# Side-chain substitutions in a nanobody designed against polyhydroxyalkanoic acid synthase

The target is a bacterial polyhydroxyalkanoic acid synthase, or possibly one domain of it, with the sequence: MRTRREPSMQPPRLALRARLAHNASSSFRASAMSRIEIQHSHGKTPAQSRQALEEVAGKLSSRFGVRHRWDGDTLAFDGPGVDGRIAMQPGVLHVTAELGFLMSAMKGPIESEIRRVLSERFA

The starting binder is a 116-residue nanobody: QLQLVESGGGLVQAGGSMRLSCAASGSISNSVMGWHRQAPGKQRELVAAIINDFTFYDDSVKGRFTISRDNTKNTVYLQMNSLKVEDTAVYYCARDTPGPDSPGYWGQGTQVTVSS

Modelled complex:
Amino acid sequence: MRTRREPSMQPPRLALRARLAHNASSSFRASAMSRIEIQHSHGKTPAQSRQALEEVAGKLSSRFGVRHRWDGDTLAFDGPGVDGRIAMQPGVLHVTAELGFLMSAMKGPIESEIRRVLSERFA
Amino acid sequence: QLQLVESGGGLVQAGGSMRLSCAASGSISNSVMGWHRQAPGKQRELVAAIINDFTFYDDSVKGRFTISRDNTKNTVYLQMNSLKVEDTAVYYCARDTPGPDSPGYWGQGTQVTVSS
């Protein structure tokens, strides 16, 4: 095992990152994909949470052009450039999103928008 | 197979304007579309991206470049104003595929050369 782990823009590390569409450029380097993680506390009951989260799901899906579906107590989102989840836990929403190649450059603005939409319904 | 074709590049004086177009062979509705550029000897970098009505710009172009799209023409645009010599690069249109692990689609690129 090498002791140096900081060449900061190494080729793909852990997951197969965004692969280049093979076209005219082999000089293109794959970027590391970004991950969003949010813990959002709230005082709603489980039933209230599910109802409010359905409205949040609609807003996020429309905003980012993704689809959503329930998987038990977890709301799953998918679409071009994103794989996201909102897990309902006691008194908290656990949001995770894996961002694709283009969306990773927009991680901050995307996270801010998610936080804004959550705050509207889960104050 | 989706194809992306860039056009509109060329030579322009510093301070000038230019509009790039990216025509897609299929629908770009509900797609993440973007423009990247690669200057000689540099790595390709994201310049601007658009998801539905959500837009992003690299700090170096913010306020000068505008990404937009026309879904009825399956076309993405990059309006470039107040061009600088540092904007000289090959500009590539890109689209993510479904899911974050899928490879993207790239156009062939269009050269933009900004002369002082």
């Amino acid at each position: 095992m090498r002791t140096r782990r900081e060449p900061s823009m190494q080729p793909p590390r852990l997951a197969l990152r965004a692969r280049l569409a093979h076209n005219a450029s082999s000089s293109f380097r794959a970027s590391a994909m970004s991950r969003i993680e949010i813990q959002h506390s709230h005082g709603k009951t489980p039933a209230q949470s599910r109802q409010a989260l359905e409205e949040v799901a609609g807003k996020l899906s429309s905003r980012f052009g993704v689809r959503h579906r329930w998987d038990g107590d977890t709301l799953a989102f998918d679409g071009p450039g994103v794989d996201g989840r909102i897990a309902m836990q006691p008194g908290v929403l656990h949001v995770t999103a894996e961002l694709g190649f283009l969306m990773s450059a927009m991680k901050g603005p995307i996270e801010s928008e998610i936080r804004r939409v959550l705050s509207e319904r889960f104050a | 197979q989706l194809q992306l074709v860039e056009s509109g590049g060329g030579l322009v004086q510093a301070g000038g304007s230019m509009r790039l177009s990216c025509a897609a062979s299929g629908s770009i509705s509900n797609s993440v579309m973007g423009w990247h550029r690669q200057a000689p000897g540099k790595q390709r970098e994201l310049v601007a991206a658009i998801i539905n009505d959500f837009t992003f710009y690299d700090d170096s172009v913010k306020g000068r470049f505008t990404i937009s799209r026309d879904n009825t023409k399956n076309t993405v645009y990059l309006q470039m104003n107040s061009l600088k010599v540092e904007d000289t690069a090959v500009y590539y249109c890109a689209r993510d595929t479904p899911g974050p692990d899928s490879p993207g689609y790239w156009g062939q690129g269009t050269q933009v050369t900004v002369s002082s």

Residues are numbered sequentially along each chain, not by an antibody convention. All structures and binding effects described here are inferred by computation rather than observed.

The site combines target helices bearing S62, R63, F64, M103, M106, P109 and I110, strand residues including D78 to P80, D83 and E98, and a loop carrying F101 and L102. In the starting complex, the binder's CDR2 lies against the helices, while CDR3 reaches the strands and loop. Each mutant is built on, and compared with, the template, meaning the best design so far.

(1) In M33I/I51R/P100E, the replaced binder M33 grazes target L102, I51 rests against target F64, M103 and M106, and P100 meets target M33, V82, D83 and E98. These substitutions undermine the predicted interaction, and the template stands. In a shifted pose, R51 hydrogen-bonds to the target backbone at F64, G65 and P80, while E100 makes only glancing contacts. Placing charges at two packed, nonpolar positions may cost more than the new bonds return.

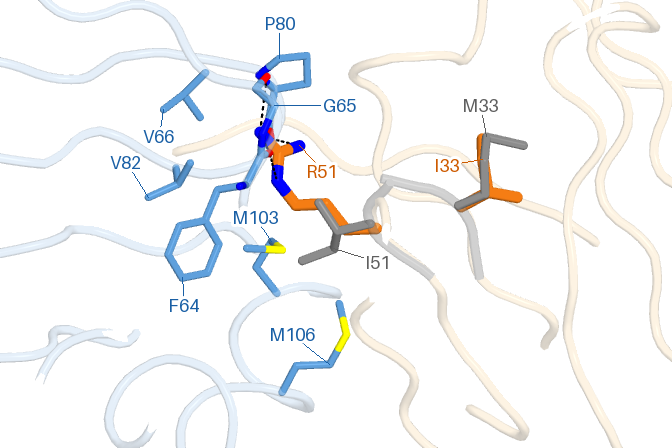
I51R and M33I near target F64, P80 and M103, with old side chains gray, new ones orange and target residues blue. In every panel, a dashed line is a polar contact in that particular model; the discussion ignores those that don't recur across predictions.

(2) D101Y replaces a CDR3 aspartate that only brushes target M33. Grafting it onto the template improves the modelled grip, and it is carried forward. Y101 lies against target M33 and hydrogen-bonds to target D83, and the binder resettles so that its T97 forms a backbone hydrogen bond with target G81. The gain may reflect these contacts or the removal of a negative charge near target D83 and E98.

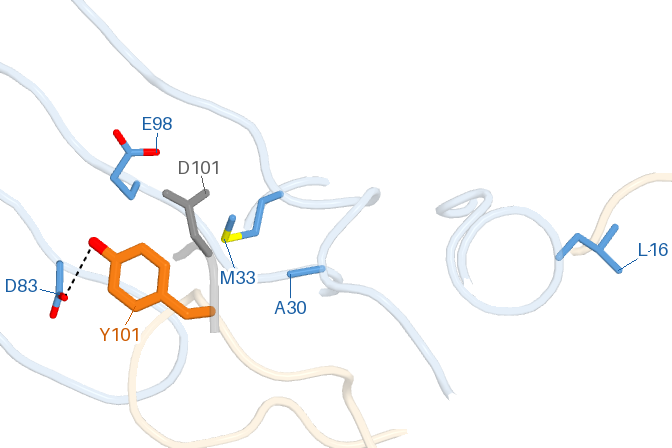
D101Y with target M33, D83 and E98.

(3) F56G/D58W removes a CDR2 ring that covers target M106 and P109, along with an aspartate lacking any stable contact. The pair is predicted to hurt binding and is dropped. G56 scarcely reaches the target, W58 finds no partner, and the displaced binder loses hydrogen bonds from N52 and D96. Uncovering the hydrophobic patch is a plausible cause, although neither substitution is tested alone.

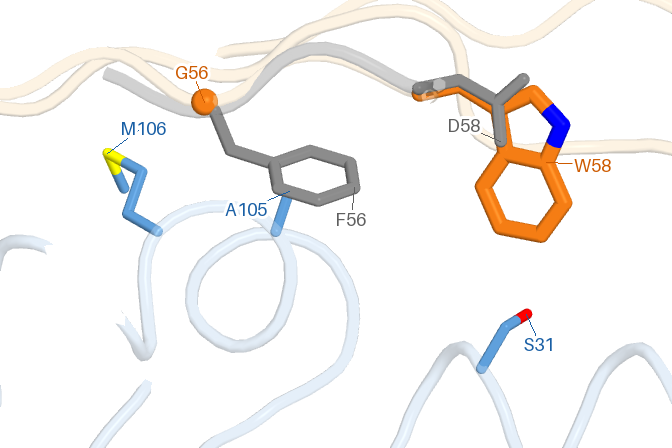
F56G and D58W near target A105 and M106, with the old binder superposed on the new pose.

(4) V32H/Y57R alters a CDR1 valine nestled among target P80, L102 and M103, and a tyrosine with no lasting contact. By the model's reckoning, this mutant is a weaker binder than the template, which is retained. H32 hydrogen-bonds to the backbone of target F64 and P80 but leaves L102 as the pose moves. This nonpolar niche may suit a compact aliphatic group better than a polar ring.

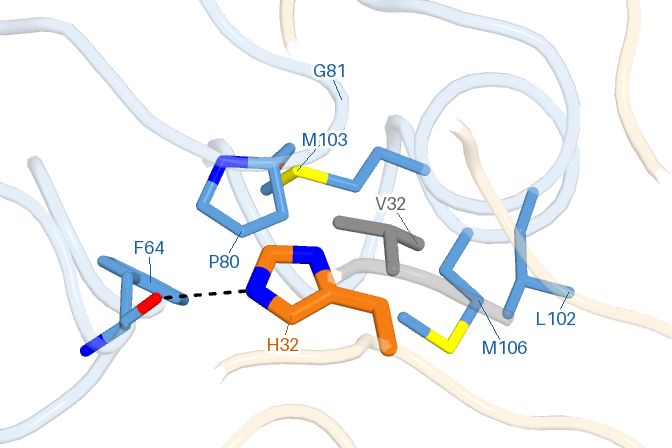
V32H among target F64, P80, L102 and M103.

(5) I50Y/Y101I changes a noncontacting isoleucine and the tyrosine that engages target M33 and D83. When both are made, computed binding stays about level, and neither is kept. Neither new residue holds the target, but the shifted binder gains contacts elsewhere, including I51 against target I110. Either these compensate, or the earlier benefit at position 101 comes mainly from losing aspartate.

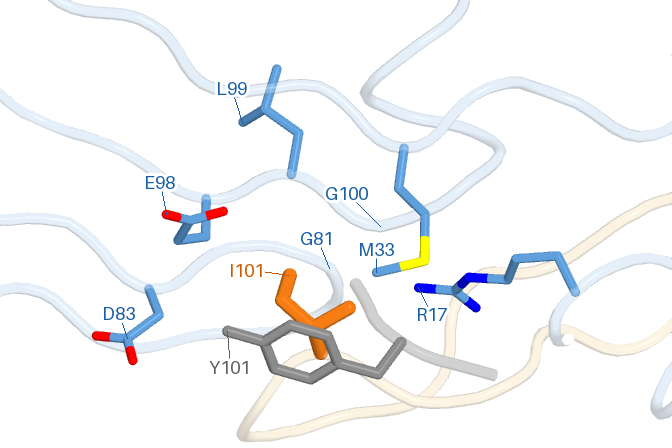
Y101I with target M33, D83 and E98.

(6) T55H replaces a CDR2 threonine that has no persistent contact with the target. Owing to this substitution, the predicted interaction is reinforced, and the mutant becomes the template. H55 has no stable partner either, but the pose adjusts and binder D53 gains a backbone hydrogen bond with target R63. The effect appears indirect, perhaps acting through the conformation of CDR2.

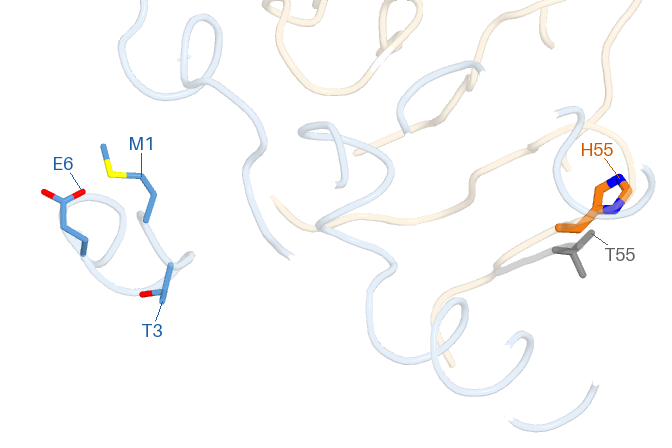
T55H with target M1, T3 and E6.

(7) I51V/F56Y/P98R acts where I51 meets target F64, M103 and M106, F56 covers target M106 and P109, and P98 skims target G79 to G81. Adding the three to the template tightens its computed hold, and all are carried forward. V51 trades target M106 for P80, and Y56 keeps the same partners. R98 forms a salt bridge and a hydrogen bond with target D78, despite lying close to the like charge of target R67. That pairing is an attractive explanation, but its share cannot be separated from those of the other substitutions.

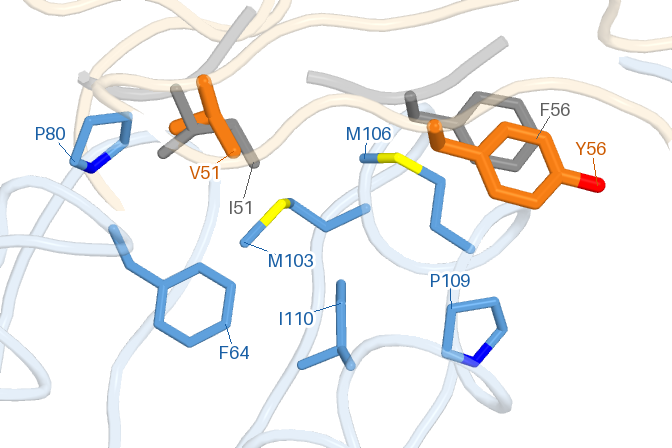
I51V and F56Y against target F64, P80, M103, M106 and P109.

(8) Y101Q/P103I/G104Q changes three CDR3 residues, of which only Y101 reaches the target, lightly, at R29, D83 and E98. The set makes no appreciable difference to predicted binding and is not adopted. In the altered pose, Q104 leans on target F101, while Q101 and I103 have no regular partners. This stretch seems tolerant, in keeping with its sparse contacts.

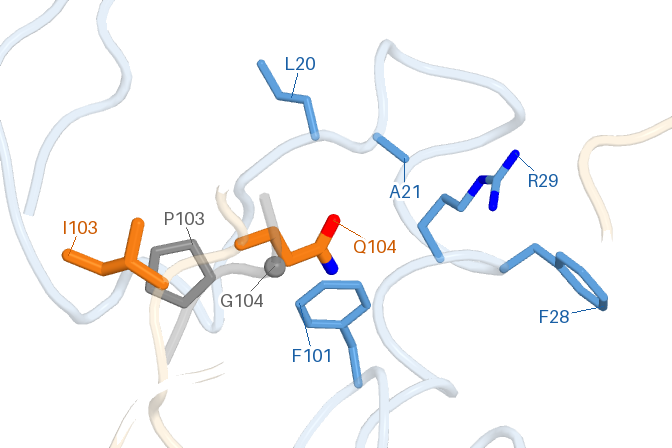
G104Q and P103I near target F28, R29 and F101.

(9) S31G removes a CDR1 side chain in marginal contact with target P80. The model rates this mutant a weaker binder than the template, and it is set aside. G31 still grazes P80, but binder V51 parts from target M103, and binder A94 from target L102. Glycine may loosen CDR1 and so disturb the packing nearby.

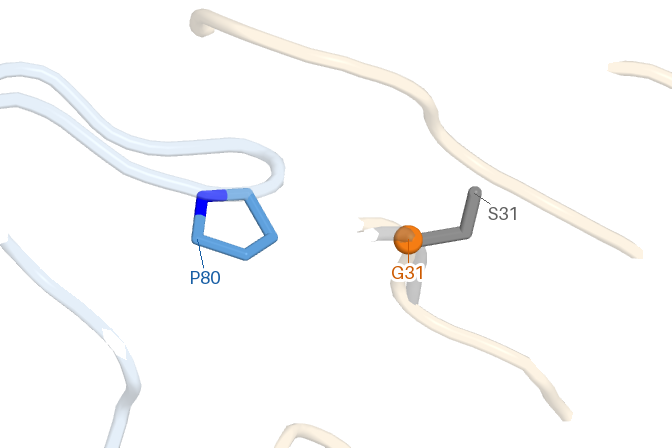
S31G beside target P80.

(10) N52G removes an asparagine that hydrogen-bonds to the backbone of target S61 and S62 and lies against F64 and G65. With this substitution, expected binding stays roughly where it is, and the template is unchanged. G52 retains only faint contact with target S62 to G65. The lost bonds apparently contribute little net energy, perhaps because water can replace them.

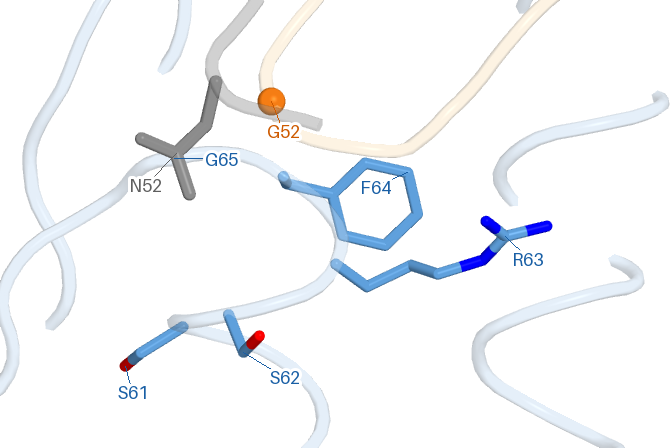
N52G alongside target S61 to G65.

(11) G99N replaces a CDR3 glycine whose backbone hydrogen-bonds to that of target G79. As a result, the modelled interaction is weakened, and glycine stays. N99 makes no lasting contact, the pose shifts, and neighbouring P100 loses its packing against target E98. The backbone pairing probably needs a conformation or closeness of approach that a side chain hinders.

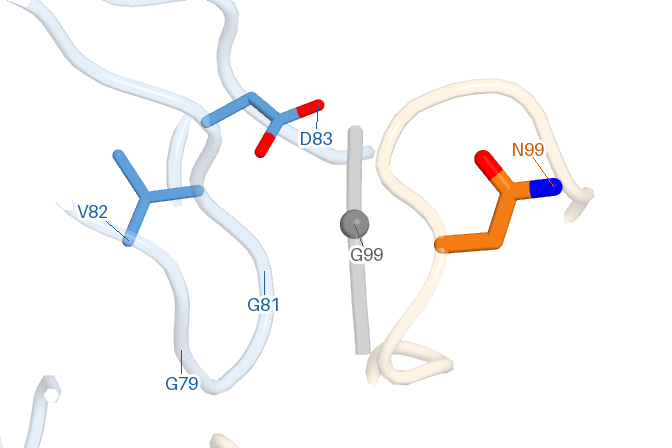
G99N with target G79, G81, V82 and D83.

(12) F54Y/Y56Q/G99D alters that same glycine, the Y56 ring on target M106 and P109, and F54, which spans target R63, F64, P109, I110 and E113. Grafting these onto the template greatly loosens its predicted grip, and they are discarded. Y54 loses target I110, E113 and the backbone bond to R63. Q56 keeps its partners, but D99 gives up target G79. Disrupting CDR2 and CDR3 together may explain the size of the loss, which cannot be assigned to one substitution.

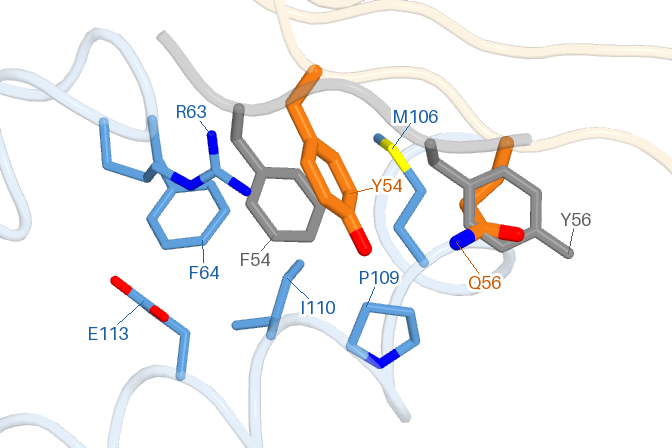
F54Y and Y56Q against target R63, F64, M106, P109 and I110.

(13) A49G deletes a methyl group that rests on target M106. It is predicted to leave binding essentially unchanged and is not retained. G49 hardly reaches M106, and binder F54 slips away from target E113 as the pose moves. Both contacts therefore seem to be of secondary importance.

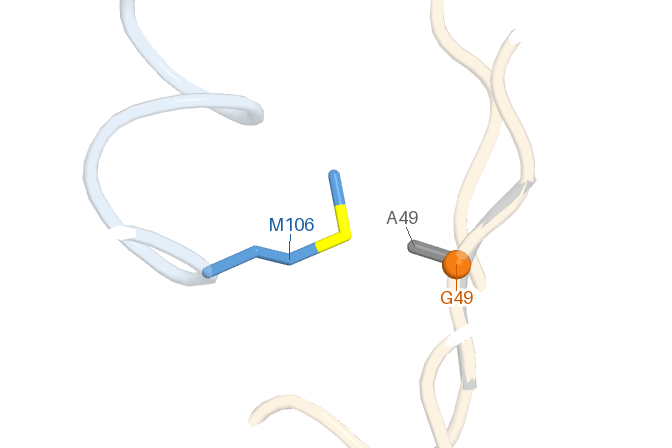
A49G beside target M106, with the old binder superposed on the new pose.

(14) G99S places a small polar side chain on the glycine that pairs with target G79. By the model's estimate, the mutant binds more weakly than the template, so it is dropped. S99 loses that bond, although binder R98 gains a backbone bond to target G81. Since serine, asparagine and aspartate mutants all lack the G79 pairing, the likely requirement is for glycine itself.

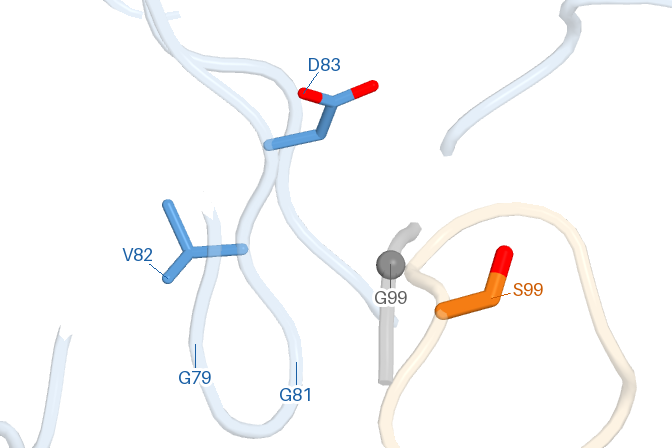
G99S with target G79, G81, V82 and D83.

(15) M33V/D53Y/Y105S changes binder M33, which brushes target L102, the noncontacting Y105, and D53, which lies against target S62 and bonds through its backbone to R63. When all three are made, computed binding goes down, and the template remains. Y53 keeps the R63 bonds but leaves S62, and binder V51 loses target M103. V33 and S105 engage the target no more than their predecessors, and the contacts do not single out a cause.

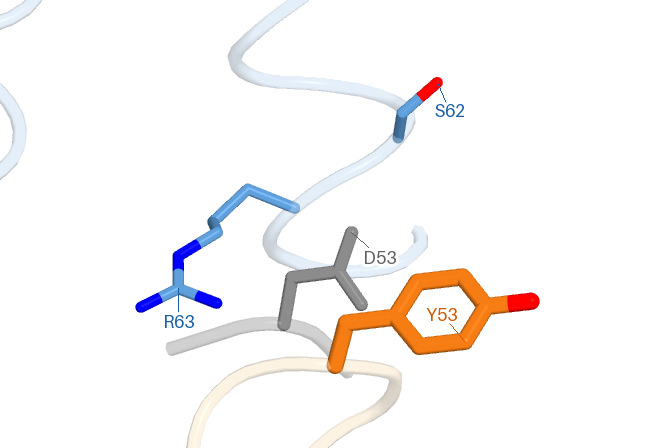
D53Y beside target S62 and R63.

(16) D53T/D96G replaces two aspartates, the first at target S62 and R63, the second packed against target F101 and L102 and hydrogen-bonded to their backbone. Together, the substitutions strengthen the predicted interaction and enter the template. T53 hydrogen-bonds to the backbone of both S62 and R63, whereas G96 only skirts the target loop. Threonine may fit the helix better, and removing a carboxylate from hydrophobic surroundings may lower the cost of shedding water; either could account for the gain.

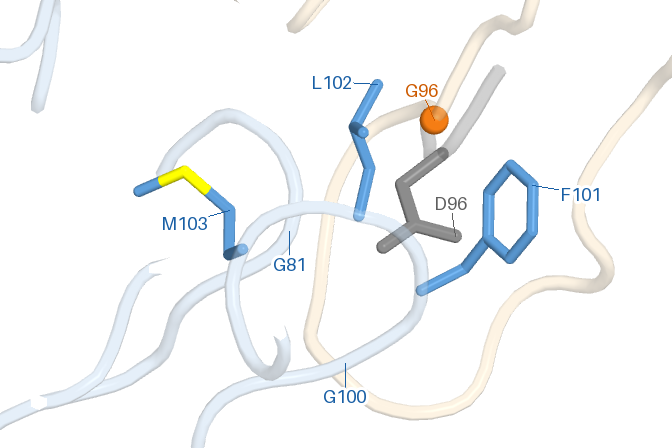
D96G near target F101, L102 and M103.

(17) V51L lengthens a side chain seated among target F64, P80 and M103. Introducing it into the template sharply loosens the modelled grip, and valine is kept. L51 touches the same three residues, so the contacts alone do not explain the loss. Because isoleucine is accommodated in earlier templates, shape may matter more than size: valine and isoleucine branch at the β-carbon, and leucine does not.

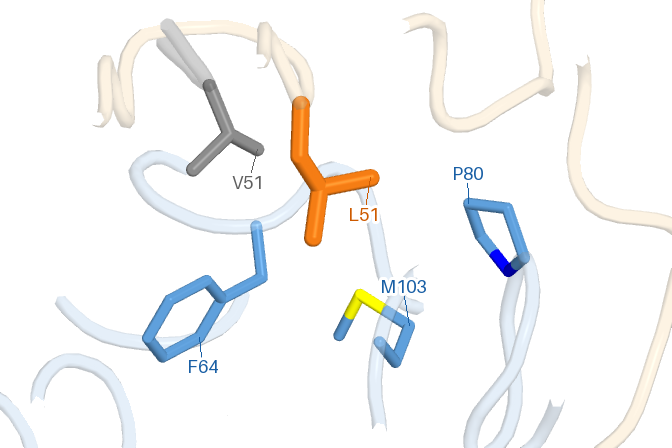
V51L among target F64, P80 and M103.

The best design is mutant 16, which carries I51V/D53T/T55H/F56Y/D96G/P98R/D101Y relative to the starting binder. It is predicted to bind far better than the start, with a confidently modelled interface.

Its sequence is: QLQLVESGGGLVQAGGSMRLSCAASGSISNSVMGWHRQAPGKQRELVAAIVNTFHYYDDSVKGRFTISRDNTKNTVYLQMNSLKVEDTAVYYCARGTRGPYSPGYWGQGTQVTVSS

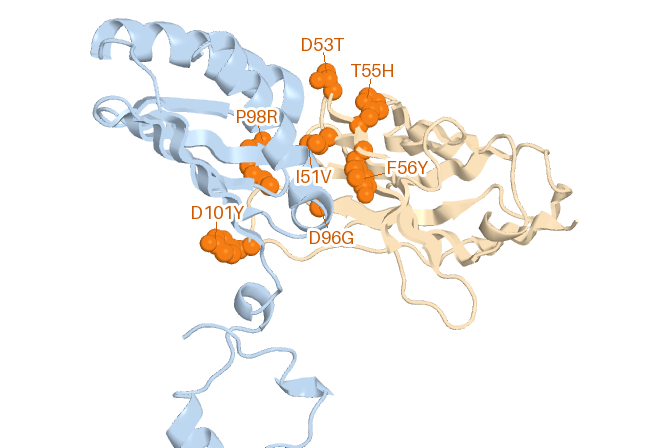
The final complex, with the target pale blue, the binder pale orange and side chains that differ from the start as orange spheres.

Against this target, the predictions favor a closely fitted hydrophobic centre. Compact binder valines at 32 and 51 together cover target F64, P80, L102 and M103, while F54 and an aromatic residue at 56 span the helical surface around target M106, P109 and I110. Binder H36, A94 and W106 flank target F101 and L102, although they are never varied.

Around this centre, the predictions favor backbone hydrogen bonds, from binder 53 and 54 to target R63, and from binder T97 and G99 to target G81 and G79. Position 99 calls for glycine, with P100 packed on the target strands beside it. Histidine at 55 and replacement of aspartate at 101 each improve predicted binding alone, whereas T53, G96 and an R98 paired with target D78 are supported only in combinations. Binder positions 49, 52, 103 and 104 appear more permissive. The substitutions to avoid are leucine at 51, glycine at 31 and a side chain at 99 and, less certainly, charges at 51 or 100, histidine at 32 and loss of the ring at 56.